Researcher: The target is an ArsR/SmtB family transcription factor from Roseobacteraceae: MSNVDTVFSSLAHPVRRQILERLLDGPNTVNQLGADHDVSPGAISQHLKVLEQAGMIRRTLRGRQHLIELEKRGFQPVVSWVERYATFWNSNFISLGAFINREDSDEP

The starting design is a 92-residue minibinder: SELDKLLKQLLKLADVFKIILDENKDVTPEKADYKIESAKRMIEIGQKLQKYKDNAEKASKEDYKEAKKLFKELKKLNKIFNEMVEDLKKSQ

The predicted pose of the binder on its target:
Amino acid sequence: MSNVDTVFSSLAHPVRRQILERLLDGPNTVNQLGADHDVSPGAISQHLKVLEQAGMIRRTLRGRQHLIELEKRGFQPVVSWVERYATFWNSNFISLGAFINREDSDEP
Amino acid sequence: SELDKLLKQLLKLADVFKIILDENKDVTPEKADYKIESAKRMIEIGQKLQKYKDNAEKASKEDYKEAKKLFKELKKLNKIFNEMVEDLKKSQ
């Protein structure tokens, strides 16, 4: 599983984000992805390599063609990171609320 | 600080959050954008309120009124942020 920085780096290029959005609707062949994104076969292969190395896609063999699928678990480092910061944030939110609202309790 | 790291990561994560949230069919792209911007605003307000807390002995009555106003907004944004976290979890 890649760390969150590797995931974000793999998603920095607009074409790679477009590939992942296409894969939300289901598996695609390399040829289908190349045709859909109007890029050369070499460019598509390089984008897929970056995504695969980051754990964002997987390849499966179906008949004579390789299908490219979204690896949903590839986003887990991002989700886990957000959950961790939400825990820290919640403590800060509670502390700020307690501090700000104590001014109301100082009334004579 | 941890809040600064989160803001920086949310700026990097905007498109990533859209992709993750698009896996959740209950979240439109417009709702995803709204929740991401709400989270950025939440962090900004949290930073302002932390400054108020750190400097409270010098705060005016006007500063206090502004802090209370900001905290009311923060409560709304915190709810939206918690919803976004749940949406992200459901996409997994």

Where do they meet?

Modeller: The site is largely helical. Binder helix 1 lies against hydrophobic target residues including F8, L11, F75 and W81, with the charged R17 and E21 alongside. Helices 2 and 3 hold the target's later stretch, around W89, F93, L96 and F99. All structures and binding effects described here are computed predictions, not laboratory measurements.

Researcher: The first trial is D22R, in helix 1. How does it compare with the start?

Modeller: It is predicted to be tolerated, with no real change. The aspartate only grazes target L24, while the longer arginine rests against it. That closer contact brings no evident benefit, so the start remains the running best.

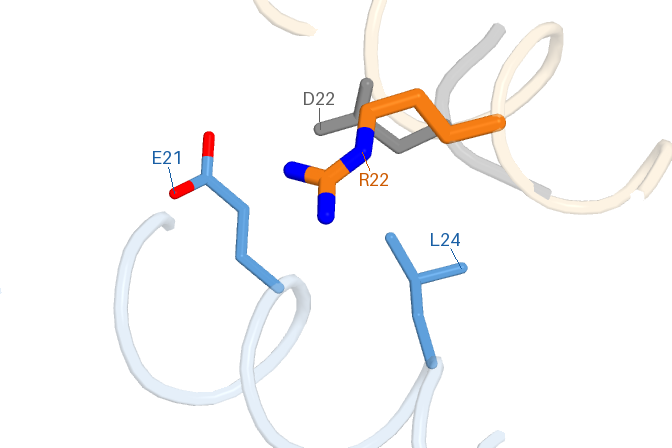
D22R beside target E21 and L24, with the old side chain in gray, the new one in orange and target residues in blue. These views use one predicted model apiece and draw its polar contacts as dashes; a bond that most other predictions lack is treated as absent in the text.

Researcher: What about E23M, one residue along?

Modeller: Predicted affinity increases. Glutamate touches only target L24, whereas methionine also reaches L70, K72 and F75. A flexible, uncharged side chain probably suits this mostly nonpolar patch better than a carboxylate, which is costly to take out of water. E23M is carried forward.

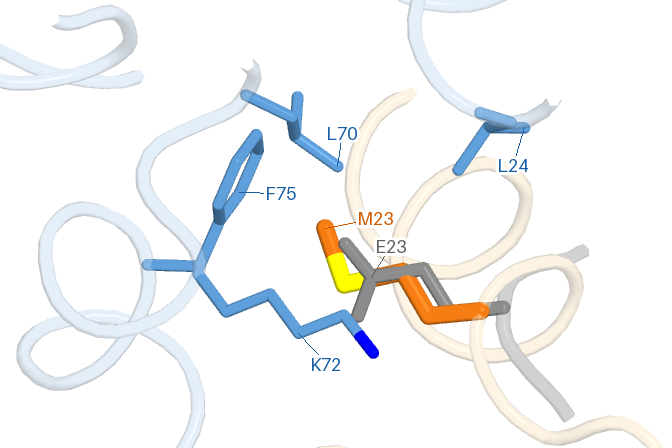
E23M with target L24, L70, K72 and F75.

Researcher: And D22R on that background?

Modeller: This is a better predicted binder than the running best. Arginine again turns a glancing contact with target L24 into a real one, and now also forms a salt bridge with target E21. Perhaps removing the binder's neighbouring E23 frees it to pair across the interface, so that the value of one edit depends on another. The running best now carries both.

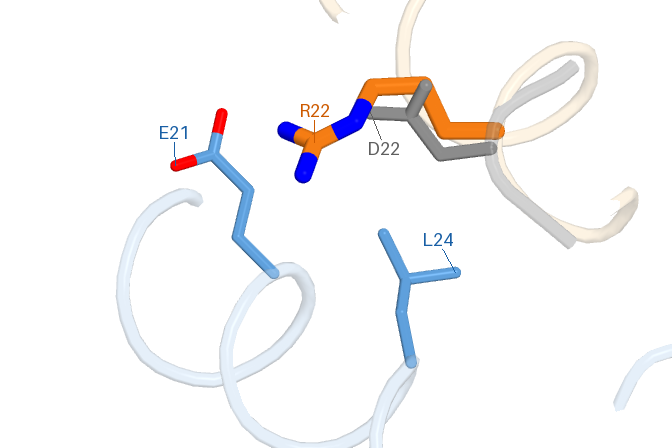
D22R with target E21 and L24.

Researcher: What does F71G do in helix 3?

Modeller: It is predicted to be damaging. The phenylalanine ring sits among target F93, L96, G97 and I100, and glycine leaves only a faint contact with I100. Losing the ring likely opens a hydrophobic gap, and glycine may also loosen the helix. The binder keeps F71.

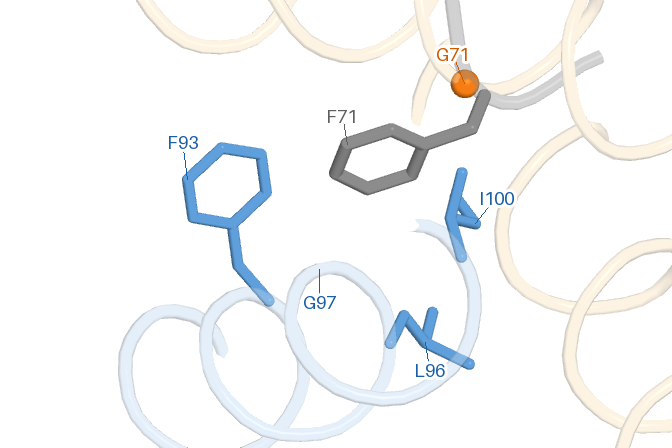
F71G among target F93, L96, G97 and I100.

Researcher: How does L49K, in helix 2, fare?

Modeller: Predicted affinity decreases sharply, and the leucine stays. Both side chains lie against target L96, so the contacts alone don't explain the drop. A plausible cause is that lysine brings a charge onto a hydrophobic surface with no partner to offset it.

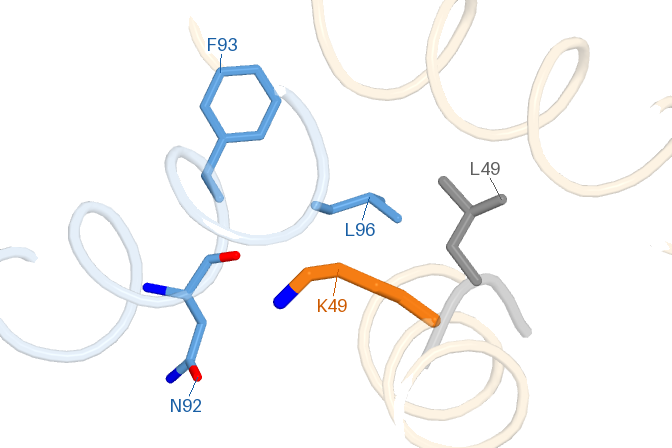
L49K near target N92, F93 and L96.

Researcher: What happens with V16D in helix 1 and Y64K in helix 3 together?

Modeller: The pair makes a poorer predicted binder. Binder V16 nestles among target V7, L11, F75 and V78, of which aspartate retains only L11. Binder Y64 rests on target E103 and hydrogen bonds to D104, and lysine trades those for a salt bridge with target E107. Placing an acid in a nonpolar pocket is a likely cost, but this trial cannot divide the blame. Neither edit is kept.

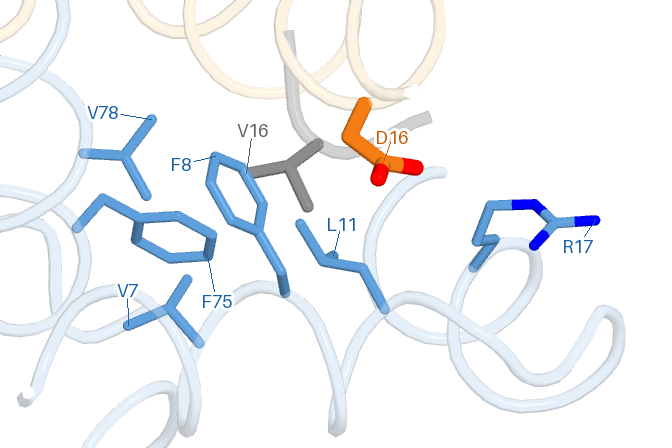
V16D with target V7, F8, L11, R17, F75 and V78.

Researcher: And K89V, near the end of helix 3?

Modeller: Predicted affinity is essentially unchanged. Valine still touches target E83 but cannot form lysine's salt bridge with it. That suggests the charge pair adds little, as is common when water competes for both partners. The running best stands.

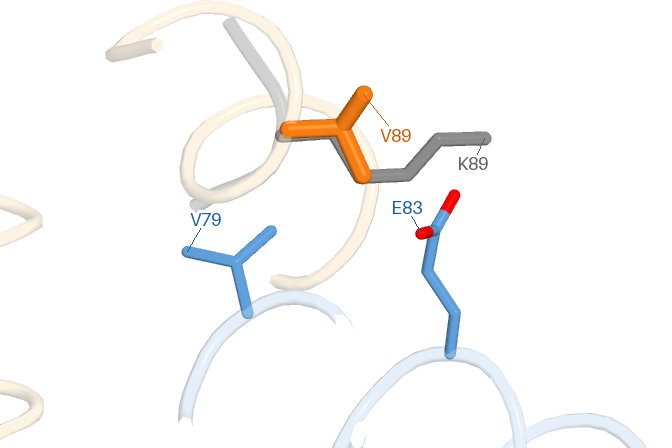
K89V beside target V79 and E83.

Researcher: What about V85M, a turn earlier?

Modeller: That edit is predicted to be damaging and is set aside. Valine contacts target V82 and A86. Methionine keeps both and adds target E83, while binder K89 stops packing against that residue. The longer chain may crowd a space that valine already fills, so an added contact need not be a gain.

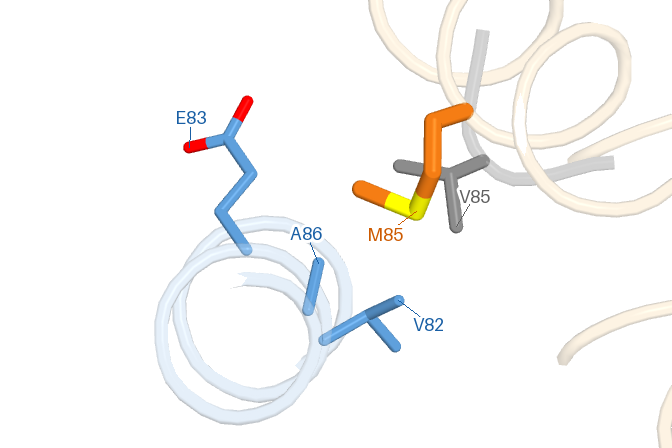
V85M with target V82, E83 and A86.

Researcher: How do L3I and D15E do together in helix 1?

Modeller: They are predicted to be tolerated, leaving the design about level. Binder position 3 shifts from target W89 to N92. At position 15, glutamate stays against target R17 but lacks aspartate's salt bridge, despite having the same charge. Either these contacts matter little or the effects cancel. Neither edit is carried forward.

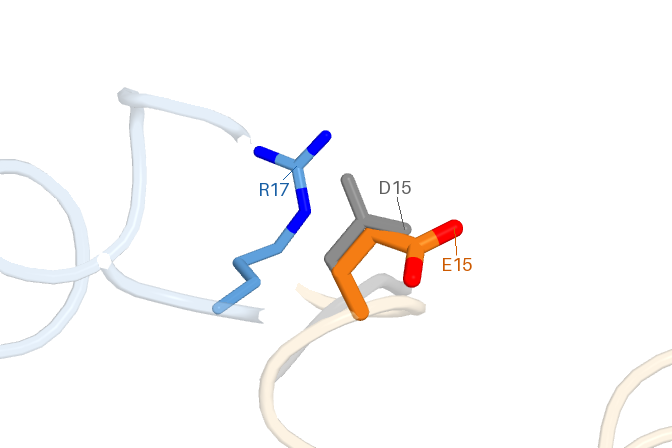
D15E beside target R17.

Researcher: What comes of I19W, in the same helix?

Modeller: It gives a far poorer predicted binder. Isoleucine fits against target L20 and F75. Tryptophan instead meets target L11, R17 and E21, hydrogen bonding to E21, and binder D15 loses its packing against R17. The bulky ring probably cannot fit where isoleucine sits, and the new hydrogen bond does not make up for it. The binder retains I19.

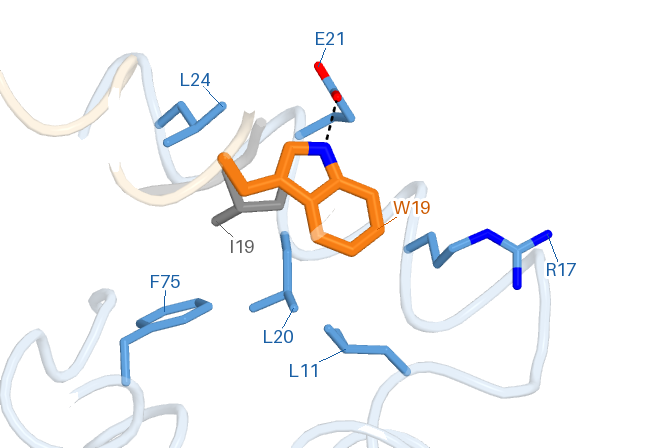
I19W among target L11, R17, L20, E21, L24 and F75.

Researcher: And L7D with D15N, also in helix 1?

Modeller: The combination is predicted to be advantageous. Binder L7 has no consistent contact with the target, whereas aspartate there hydrogen bonds to target Y85. Nearby, binder L10 settles against target W81 and Y85. Asparagine at position 15 still touches target R17, without the salt bridge. The gain may come from the contacts around Y85, but neither edit is tested alone. Both join the running best.

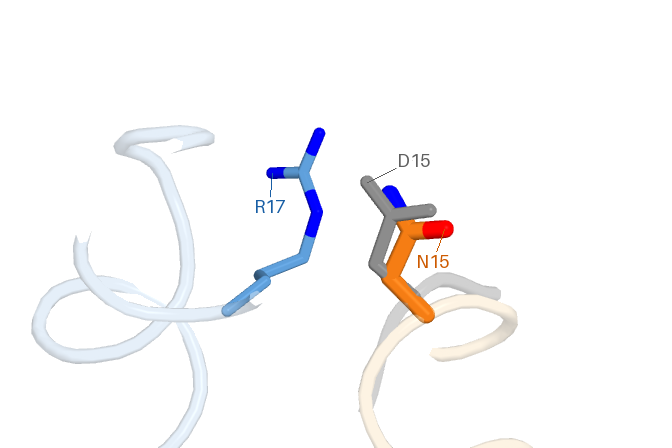
D15N beside target R17.

Researcher: What is the effect of L88Y in helix 3?

Modeller: Predicted affinity decreases, so the leucine remains. Either residue touches target V82, but with tyrosine the binder's L13 loses target V4 and V78. The local contact offers no explanation, though the larger ring might shift how the helices sit.

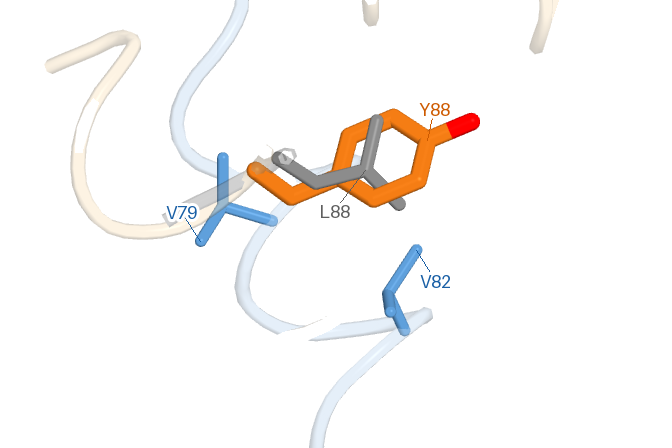
L88Y with target V79 and V82.

Researcher: What about the same substitution in helix 1, L13Y?

Modeller: It is a poorer predicted binder and is not kept. Leucine spans target V4, F8, V78 and W81, while tyrosine holds only F8. Binder V16 also loses target V7 and F75. A rigid ring with a polar tip seems to fit this hydrophobic hollow less well than branched leucine.

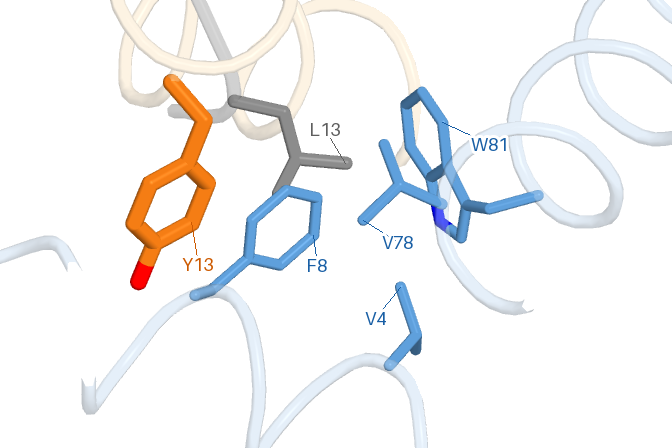
L13Y among target V4, F8, V78 and W81.

Researcher: How does Y52L, in helix 2, compare?

Modeller: Predicted affinity holds about steady. Tyrosine covers target F99 and I100, and leucine keeps just F99, which binder Y64 now touches too. A smaller hydrophobic residue appears sufficient here, but the running best is unchanged.

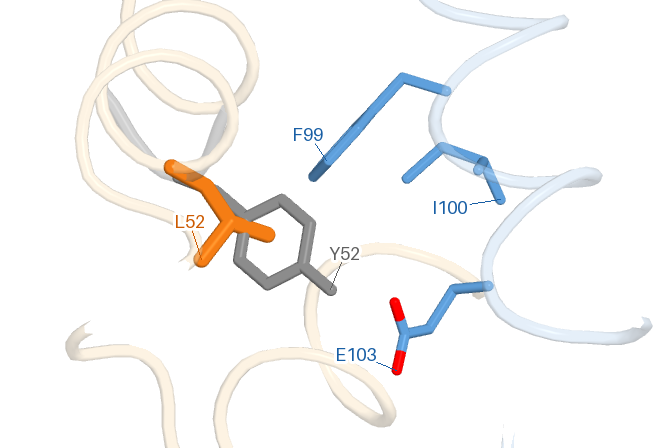
Y52L near target F99, I100 and E103.

Researcher: And V16L, back in helix 1?

Modeller: It is predicted to be severely damaging. Leucine keeps valine's contacts with target V7 and L11 but loses F75 and V78, and the salt bridge from binder R22 to target E21 disappears. Aspartate at this position loses F75 and V78 too, which suggests that the pocket needs valine's compact shape as well as its hydrophobicity. Valine stays.

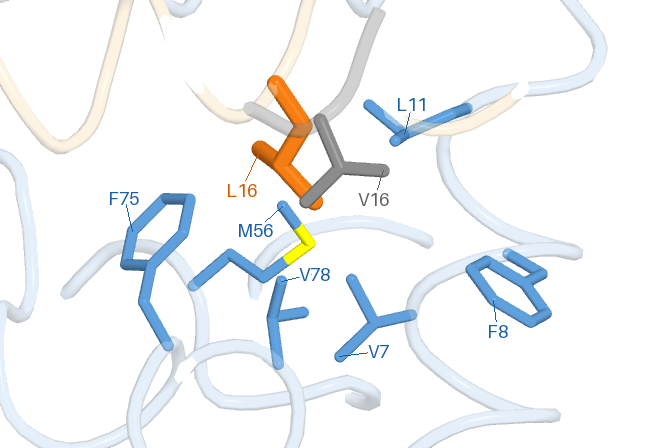
V16L among target V7, F8, L11, M56, F75 and V78.

Researcher: What does K89Q do in helix 3?

Modeller: The edit is predicted to be tolerated, without displacing the running best. Glutamine stays against target E83 and replaces the salt bridge with a hydrogen bond. Since lysine, valine and glutamine fare alike, this position seems not to need a charge.

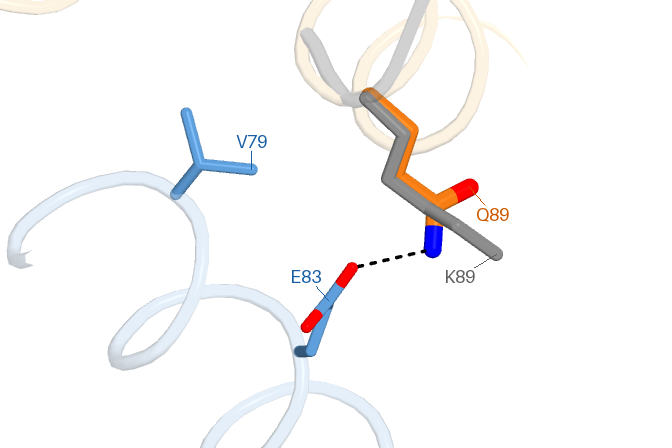
K89Q beside target V79 and E83.

Researcher: Which design is best overall?

Modeller: The one carrying L7D, D15N, D22R and E23M. It is a far better predicted binder than the start, and its interface is modelled with confidence. Its sequence is: SELDKLDKQLLKLANVFKIILRMNKDVTPEKADYKIESAKRMIEIGQKLQKYKDNAEKASKEDYKEAKKLFKELKKLNKIFNEMVEDLKKSQ

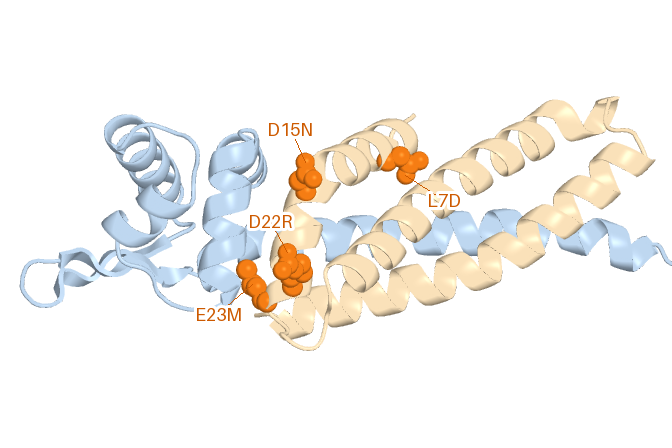
The whole final complex, with the target in pale blue, the binder in pale orange and side chains that differ from the start as orange spheres.

Researcher: So what does this target want from a binder?

Modeller: The predictions favor closely fitted hydrophobic side chains in two regions. On binder helix 1, L13, V16 and I19 fill the surface around target F8, L11, F75 and V78, and M23 extends that cover to target L70. On the other helices, binder L49 and the aromatic F71 hold the stretch around target L96. Binder V85 and L88 supply modestly sized nonpolar contacts with target V82.

Polar partners are favored alongside these patches: binder R22 for target E21, when M23 is present, and binder D7 for target Y85, seen only together with N15. Binder positions 52 and 89 accept the substitutions tried, and the salt bridges to target R17 and E83 appear dispensable.

The predictions argue against a lysine at binder position 49, stripping the ring from 71, or enlarging 13, 16, 19, 85 or 88. At position 16, even the step from valine to leucine carries a large predicted cost.